# Mutating an antibody Fv against a BrnT family toxin

The target is a bacterial toxin of the BrnT family, and the sequence used may be only one domain of it. The binding site centres on a loop bearing a leucine and a phenylalanine, together with the neighbouring strands and helices and the target's N-terminus.

Target sequence: MALRFEWDEAKAAFNLAKHGVDFVEAQTVFGDSQSITIFDEHHSDEEDRFIDIGLSLFGRLLVVVYTERDDHIRIISCRPALLSEQAAYERHDT

Starting Fv, heavy and light chains: VH: EVQLVQSGAEVKKPGSSVKVSCKASGGSFSRRVYSWVRQAPGQGLEWMGGILLLVDFLNYAQKFQGRVTITADESTSTAYMELSSLRSEDTAVYYCARQGPISPGNLDSWGQGTLVTVSS VL: NFMLTQPHSVSESPGKTVTISCTRSSGSIDLYFLYWYQQRPGSAPTTVIYRGDKRPSGVPDRFSGSIDSSSNSASLTISGLKTEDEADYYCQSHDSSNGAMVFGGGTKLTVL

The two are predicted to dock like this:
Amino acid sequence: MALRFEWDEAKAAFNLAKHGVDFVEAQTVFGDSQSITIFDEHHSDEEDRFIDIGLSLFGRLLVVVYTERDDHIRIISCRPALLSEQAAYERHDT
Amino acid sequence: EVQLVQSGAEVKKPGSSVKVSCKASGGSFSRRVYSWVRQAPGQGLEWMGGILLLVDFLNYAQKFQGRVTITADESTSTAYMELSSLRSEDTAVYYCARQGPISPGNLDSWGQGTLVTVSS
Amino acid sequence: NFMLTQPHSVSESPGKTVTISCTRSSGSIDLYFLYWYQQRPGSAPTTVIYRGDKRPSGVPDRFSGSIDSSSNSASLTISGLKTEDEADYYCQSHDSSNGAMVFGGGTKLTVL
Repeated sequence: MALRFEWDEAKAAFNLAKHGVDFVEAQTVFGDSQSITIFDEHHSDEEDRFIDIGLSLFGRLLVVVYTERDDHIRIISCRPALLSEQAAYERHDT
Repeated sequence: EVQLVQSGAEVKKPGSSVKVSCKASGGSFSRRVYSWVRQAPGQGLEWMGGILLLVDFLNYAQKFQGRVTITADESTSTAYMELSSLRSEDTAVYYCARQGPISPGNLDSWGQGTLVTVSS
Repeated sequence: NFMLTQPHSVSESPGKTVTISCTRSSGSIDLYFLYWYQQRPGSAPTTVIYRGDKRPSGVPDRFSGSIDSSSNSASLTISGLKTEDEADYYCQSHDSSNGAMVFGGGTKLTVL
């Protein structure tokens, strides 16, 4: 059963221009069973906001910011991981 | 623990199509990426494409775009690869492989391979 | 679009050490995870190194991987060579521009 995704297309275009990451690639991070999920307490006022650090099917580590809706995952932004985030991912795996 | 069992060897004529199956055991079929990799006699490994049902993701190598169709059936835990308009240079062993769990970008489980011979 | 270049063949005597190189033609090798596979004749490949330098369970510790940022290359090192190490070895990475997996051309290791 496939996960259902949504996003604002204008924000997706802005994200691609700024960070070089397509939201289609970002959704593949949800296939990484070893991803790290962090609850973003600072941005979870009206909806719970989460941050995943995980490997995309395009072969790079991404940071994906999203909210969960009843039956959808709403992608807010994504970017390549920083070296410190890569180190955290590597330590989590070991 | 997953095992990938592929359909048997095939002999095909140029211009025809072949469809190879890959049955997975060991659970979580829709949550894993299944890739197809081929190897011509005496040659290296060549990625053809992959599928992840969890997010409806399907990707083909540009070389095979328009000739390859990759599908999967969750109810039978079976992935398929169909290659059309076969030529003699498509003679190869075709492998299915699964990404993870060792590493998401790693092909850590491979089927036994399916020899497809294209000859007149 | 990039290539992973490996030597076509290498050979060494039992008990010795061999290093197989894998050079990435474009894009930093540090930014994309790199994997090594062993393929014995008539068999499917198996993973011997993942994410540059990590060994799966069951792979002998005489197999090691490393990354050299200055040459944009990876190395698979096999010490204490045994005759069963005779195989083809492939490196693999991804092309983040299109999501394709890319394999090196393969290296035939002969243990003499």

Residues are numbered sequentially along each chain, not by an antibody scheme. Every structure and effect here comes from computer prediction, and none is measured.

In the starting design, heavy Val33, Leu52 and Phe57 gather around target Leu57, while heavy Leu54 pairs its backbone with that of target Leu3. The light chain covers target Leu55, Phe58, Gly59 and Arg60 and forms salt bridges to target Glu90 and Asp93. Each design is compared with the reference, meaning the best design so far, which at first is this one.

## Heavy glycine 105 to asparagine

Is binding to the target worse or better with heavy glycine 105 changed to asparagine?

It is predicted to be better. Gly105, in CDR-H3, makes no lasting contact, whereas asparagine hydrogen bonds to the backbone of target Ser56. Heavy Val55 also gains a backbone hydrogen bond to target Gln27. A short amide suits an exposed stretch of backbone, which probably explains the gain. This design becomes the reference.

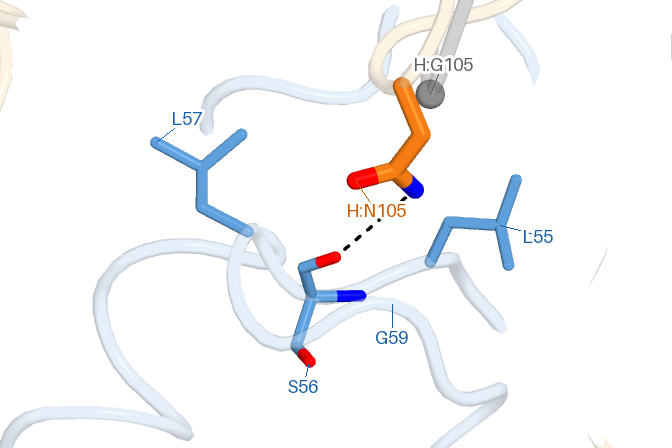
Heavy glycine 105 to asparagine near target Leu55, Ser56, Leu57 and Gly59, with the old residue gray, the new one orange and the target's residues blue. Here and below, any dashes link polar atoms that lie close in one sampled model; the discussion ignores those that don't recur across predictions.

## Heavy phenylalanine 57 to isoleucine and light histidine 94 to phenylalanine

What is the net effect of mutating heavy phenylalanine 57 to isoleucine and light histidine 94 to phenylalanine?

A net loss in predicted binding. Heavy Phe57, in CDR-H2, spans target Thr28, Leu57 and Phe58. Isoleucine reaches only target Leu57, and heavy Leu52 loses its hold on that residue. In CDR-L3, the new phenylalanine meets target Phe58 and Gly59 just as histidine does. The lost heavy-chain ring is the likelier cause, though neither mutation is tested alone. Both are dropped.

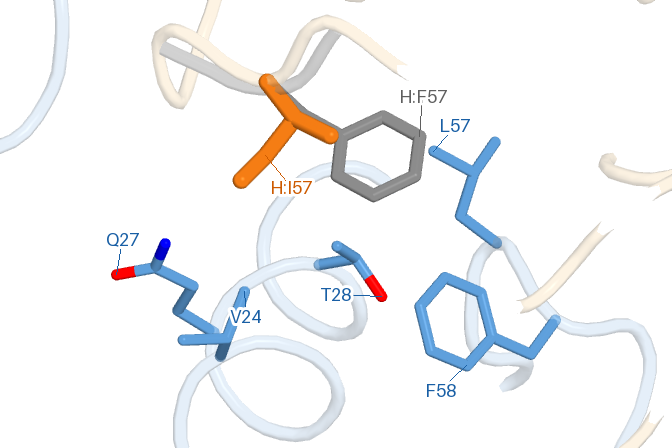
Heavy phenylalanine 57 to isoleucine, with target Val24, Thr28, Leu57 and Phe58.

## Light arginine 51 to asparagine

Could mutating light arginine 51 to asparagine cost the binder some of its grip?

No, the modelled grip stays about as before. Arg51, in CDR-L2, forms salt bridges with target Glu90 and Asp93, and asparagine keeps no regular contact. Exposed salt bridges compete with water and may add little in this design. The reference keeps its arginine.

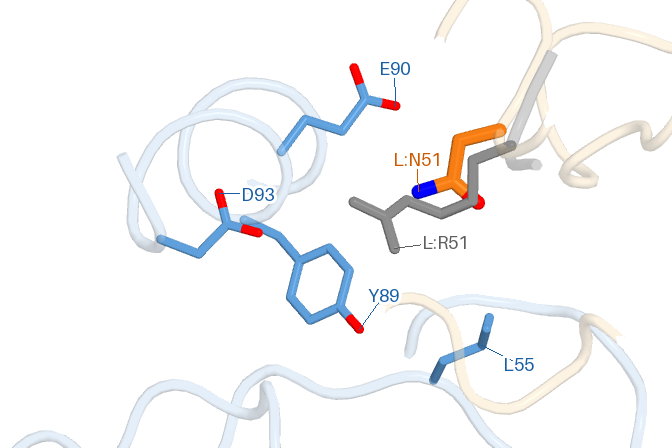
Light arginine 51 to asparagine, with target Leu55, Tyr89, Glu90 and Asp93.

## Light glycine 99 to arginine

Is binding worse or better when light glycine 99 becomes arginine?

Worse, by prediction. Gly99, in CDR-L3, only grazes target Leu57 and Phe58. Arginine adds a salt bridge to target Asp22 and lies against target Val24 and Phe58, but heavy Phe57 loses contact with target Thr28. The long side chain may crowd a patch that the heavy-chain ring already serves. Glycine stays.

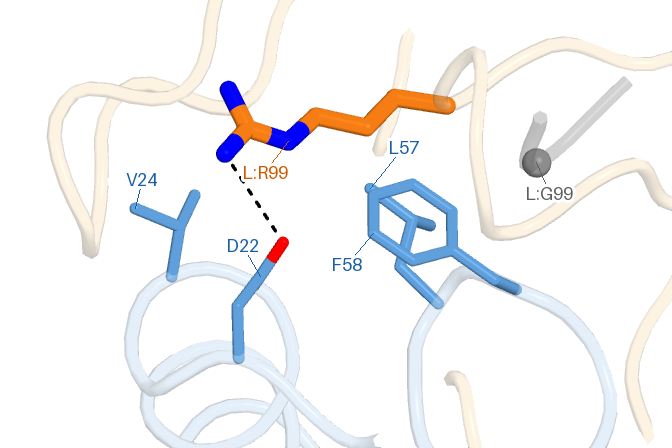
Light glycine 99 to arginine, with target Asp22, Val24, Leu57 and Phe58.

## Heavy serine 30 to isoleucine

What happens to binding overall when heavy serine 30 is mutated to isoleucine?

No net effect is predicted. Ser30, in CDR-H1, has no settled partner, while isoleucine rests against target Met1. Chain ends are often mobile, so a hydrophobic contact there may be worth little. The mutation is not kept.

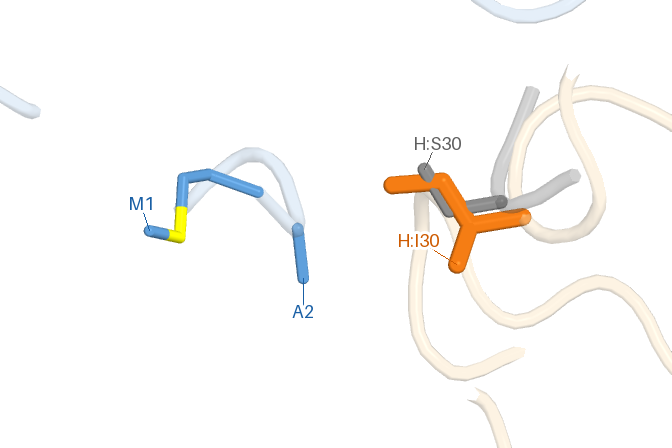
Heavy serine 30 to isoleucine, with target Met1 and Ala2.

## Heavy leucine 53 to proline

Could changing heavy leucine 53 to proline loosen the binder's grip?

Yes, the predicted grip loosens. Both residues merely brush target Ala2, so the contacts do not explain the loss. Proline restricts the backbone and might distort CDR-H2 just where heavy Leu54 pairs with target Leu3. Leucine stays.

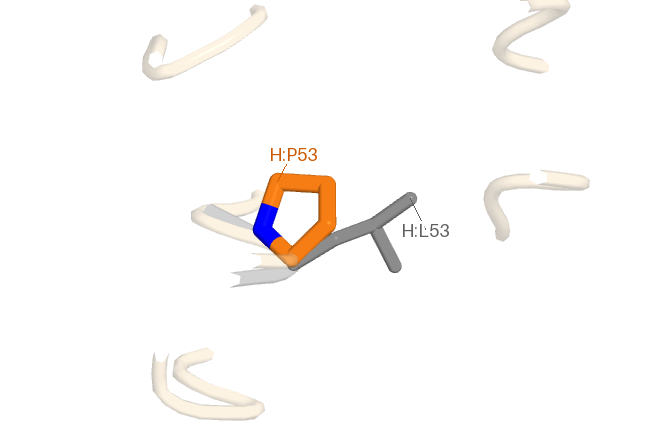
Heavy leucine 53 to proline, with no target residue near enough to be drawn.

## Heavy aspartate 56 to histidine

Does the Fv bind worse or better with heavy aspartate 56 mutated to histidine?

Neither, as computed binding is essentially unchanged. Asp56, in CDR-H2, skims target Ala2, and the histidine ring sits more fully against it. Alanine offers only a methyl group, probably too little surface to matter. The reference stands.

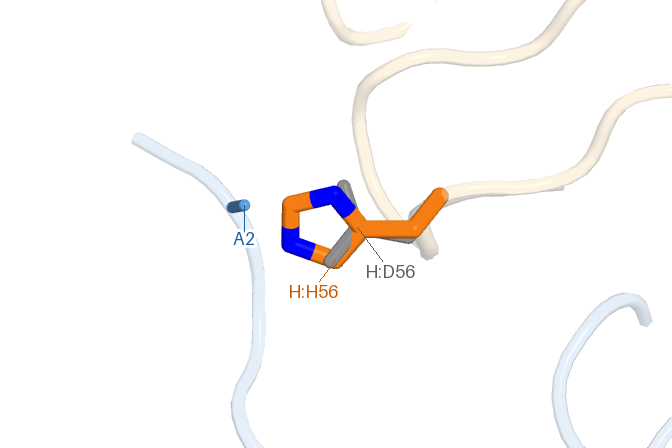
Heavy aspartate 56 to histidine, beside target Ala2.

## Heavy leucine 53 to tryptophan and proline 101 to asparagine

What is the net effect of changing heavy leucine 53 to tryptophan and heavy proline 101 to asparagine?

A net loss in modelled binding. Tryptophan extends leucine's faint contact with target Ala2 into packing against both Met1 and Ala2. In CDR-H3, however, the backbone hydrogen bond from Pro101 to target Ser33 disappears, and asparagine only grazes target Gln34. Losing that bond and proline's rigidity may outweigh the added packing, but either mutation could be responsible. Neither is kept.

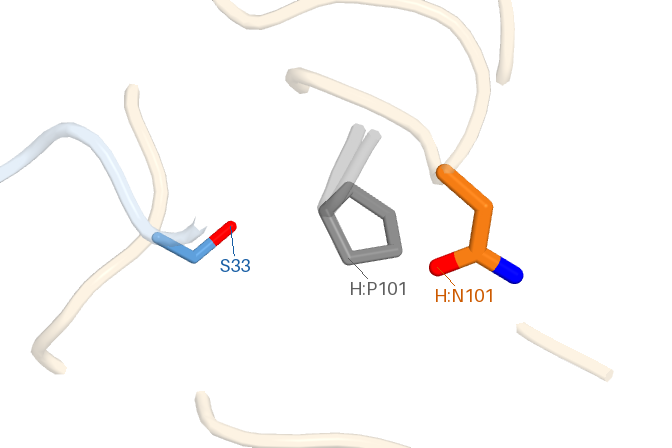
Heavy proline 101 to asparagine, beside target Ser33.

## Heavy serine 30 to arginine

Might mutating heavy serine 30 to arginine weaken the hold on the target?

No, the hold is expected to stay much the same. Unlike serine, arginine reaches the backbone of target Met1 and hydrogen bonds to it. With isoleucine also neutral here, this end of the target seems to offer little to either kind of contact. Serine remains.

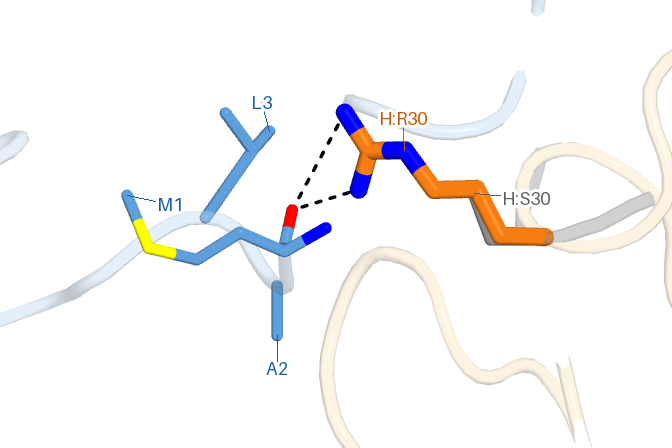
Heavy serine 30 to arginine, with target Met1, Ala2 and Leu3.

## Light leucine 31 to isoleucine and tyrosine 32 to glutamine

Is binding worse or better with light leucine 31 changed to isoleucine and light tyrosine 32 to glutamine?

Far worse, in the prediction. In the reference these CDR-L1 residues make only glancing contacts, Leu31 with target Gly59 and Tyr32 with target Gly59 and Arg60. The new design cannot be placed reliably on the target, so it offers no contacts to explain the loss. Both mutations are dropped.

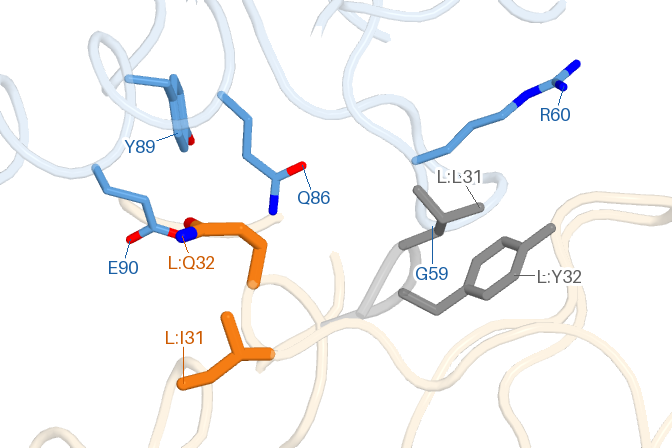
Light leucine 31 to isoleucine and tyrosine 32 to glutamine, overlaid on the earlier design's pose, with target Gly59, Arg60, Gln86, Tyr89 and Glu90.

## Heavy serine 103 to aspartate

What is the net effect when the reference has heavy serine 103 mutated to aspartate?

A large gain in predicted binding. Ser103, in CDR-H3, makes no consistent contact, and aspartate only just reaches target Leu55, so direct contacts do not account for the size of the gain. Light Arg51 now also leans on target Leu55, and one possibility is that the carboxylate helps to position nearby binder side chains. This design becomes the reference.

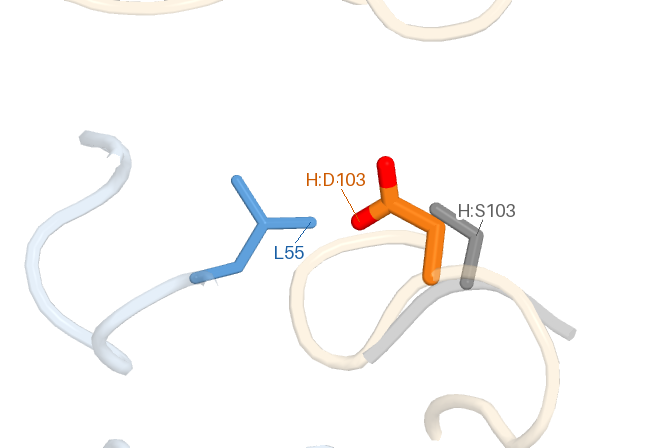
Heavy serine 103 to aspartate, beside target Leu55.

## Light leucine 31 to serine and tyrosine 32 to threonine

Could mutating light leucine 31 to serine and light tyrosine 32 to threonine cost some grip?

No, the computed grip tightens. Leu31 brushes target Gly59 and Arg60, and serine brushes only the latter. Tyr32 lies against target Arg60, whereas threonine settles on target Gly59. Smaller side chains may let CDR-L1 fit more closely around that glycine, though the two mutations are not separated. Both pass into the reference.

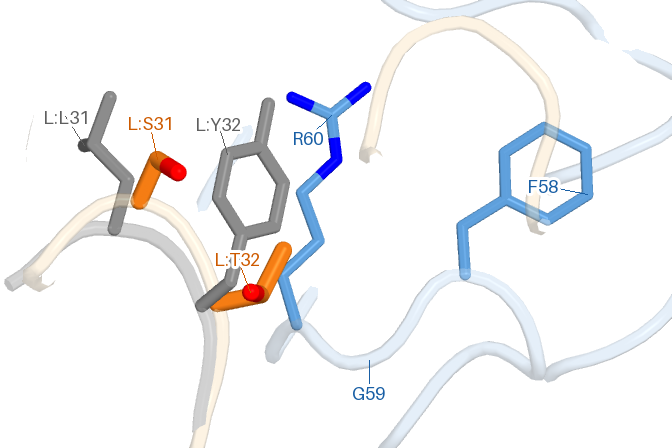
Light leucine 31 to serine and tyrosine 32 to threonine, with target Phe58, Gly59 and Arg60.

## Heavy phenylalanine 57 to isoleucine and aspartate 103 to isoleucine

Is binding worse or better when heavy phenylalanine 57 and heavy aspartate 103 both become isoleucine?

It is predicted to be far worse. In the reference, heavy Phe57 covers target Val24, Thr28, Leu57 and Phe58, and heavy Asp103 lightly touches target Leu55. No dependable arrangement of the complex emerges once they are replaced. Earlier designs suggest that both positions matter, but their shares of this loss are unknown. The reference stands.

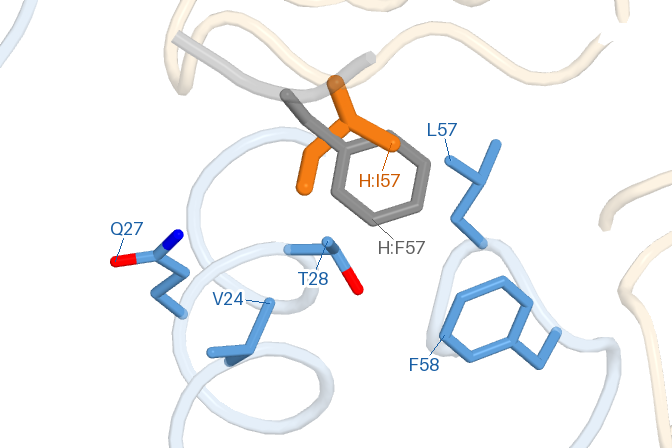
Heavy phenylalanine 57 to isoleucine, with target Val24, Gln27, Thr28, Leu57 and Phe58.

## Heavy aspartate 56 to valine and light histidine 94 to tryptophan

What is the overall effect of mutating heavy aspartate 56 to valine and light histidine 94 to tryptophan?

A large loss in computed binding. Valine, like aspartate, hardly meets target Ala2. Tryptophan keeps histidine's contacts with target Phe58 and Gly59 and adds target Leu57. Meanwhile heavy Asn105 loses target Leu57, heavy Phe57 loses target Val24, and light Arg51 loses its salt bridge to target Asp93. The bulky ring may displace its neighbours, although valine could contribute too. Neither mutation is kept.

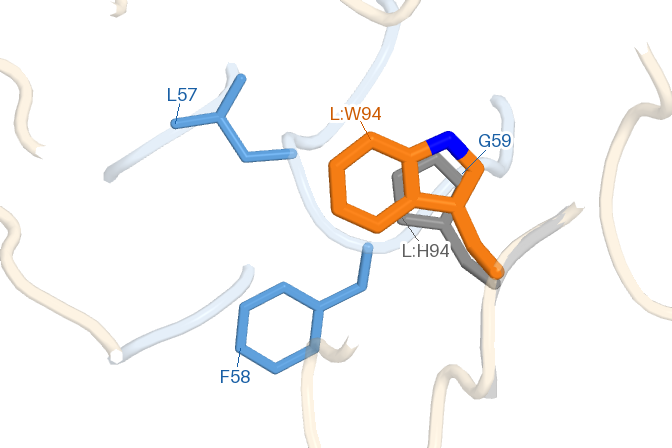
Light histidine 94 to tryptophan, with target Leu57, Phe58 and Gly59.

## Light arginine 51 to histidine

Could changing light arginine 51 to histidine cost the binder some of its hold?

Yes, the modelled hold loosens greatly. Arg51 rests on target Leu55 and pairs with target Glu90 and Asp93, while histidine only skims Leu55. Light Thr32 moves from target Gly59 to a hydrogen bond with target Gln86. Light Phe33 trades its backbone hydrogen bond with target Gly59 for packing, and heavy Asn105 loses target Leu57.

Asparagine at this position is tolerated in an earlier reference, so the missing salt bridges alone are an unlikely explanation. Arginine may matter more in the present interface, or histidine may itself be disruptive. Arginine stays.

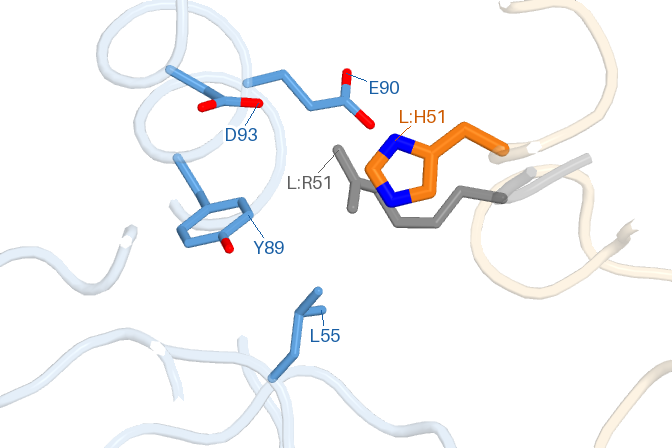
Light arginine 51 to histidine, with target Leu55, Tyr89, Glu90 and Asp93.

## Heavy aspartate 103 to phenylalanine

Is binding worse or better with heavy aspartate 103 mutated to phenylalanine?

Much worse, as predicted. Where aspartate scarcely reaches target Leu55, phenylalanine presses against target Gly31, Asp32, Leu55 and Leu57. Other contacts appear too, including heavy Val55 with target Phe30. But heavy Pro104 loses target Asp32, and heavy Asn105 loses both its hydrogen bond to target Ser56 and its contact with target Leu57. The ring seems to make room at the expense of the rest of CDR-H3. Aspartate stays.

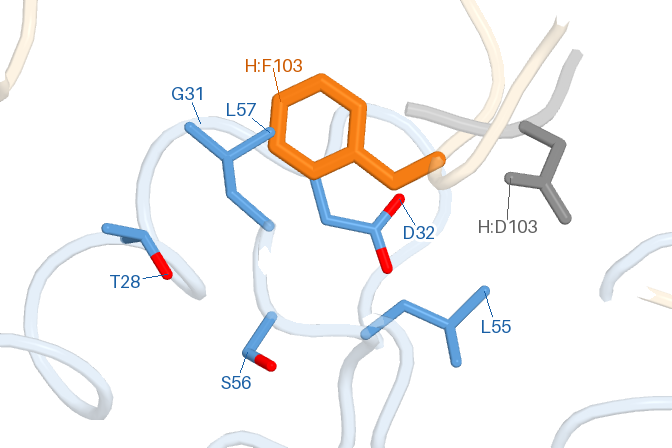
Heavy aspartate 103 to phenylalanine, with target Gly31, Asp32, Leu55, Ser56 and Leu57.

## The final design

The best design carries heavy glycine 105 to asparagine, heavy serine 103 to aspartate, light leucine 31 to serine and light tyrosine 32 to threonine. Its interface is confidently modelled, and it is predicted to bind far better than the starting design.

Final sequence: VH: EVQLVQSGAEVKKPGSSVKVSCKASGGSFSRRVYSWVRQAPGQGLEWMGGILLLVDFLNYAQKFQGRVTITADESTSTAYMELSSLRSEDTAVYYCARQGPIDPNNLDSWGQGTLVTVSS VL: NFMLTQPHSVSESPGKTVTISCTRSSGSIDSTFLYWYQQRPGSAPTTVIYRGDKRPSGVPDRFSGSIDSSSNSASLTISGLKTEDEADYYCQSHDSSNGAMVFGGGTKLTVL

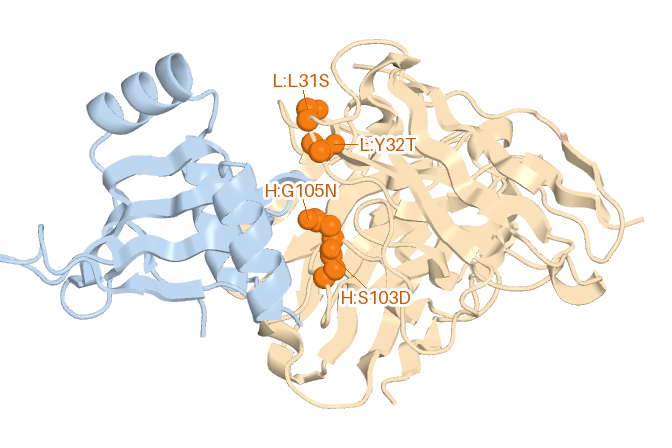
The whole final complex, with the target pale blue, the binder pale orange and the side chains that differ from the start as orange spheres.

## What does this target want from a binder?

The predictions favor hydrophobic cover for target Leu57 and Phe58, supplied by heavy Val33, Leu52 and Phe57, with light His94 alongside. An aromatic ring seems preferable at heavy 57, although it is only replaced together with other mutations. Hydrogen bonds to the target's backbone surround this core: heavy Leu54 to Leu3, heavy Asn105 to Ser56 and light Phe33 to Gly59. Light Arg51 and Lys54 bring positive charge to the target's acidic helix, and arginine is the safest choice at light 51.

The predictions also favor short polar side chains near the core, namely aspartate at heavy 103, asparagine at heavy 105, and serine with threonine at light 31 and 32. They disfavor proline at heavy 53, histidine at light 51, and isoleucine with glutamine at light 31 and 32. Added contacts with target Met1 and Ala2 bring no predicted gain. Bulk at heavy 103, light 99 and possibly light 94 is best avoided, since the new contacts it makes come with the loss of existing ones.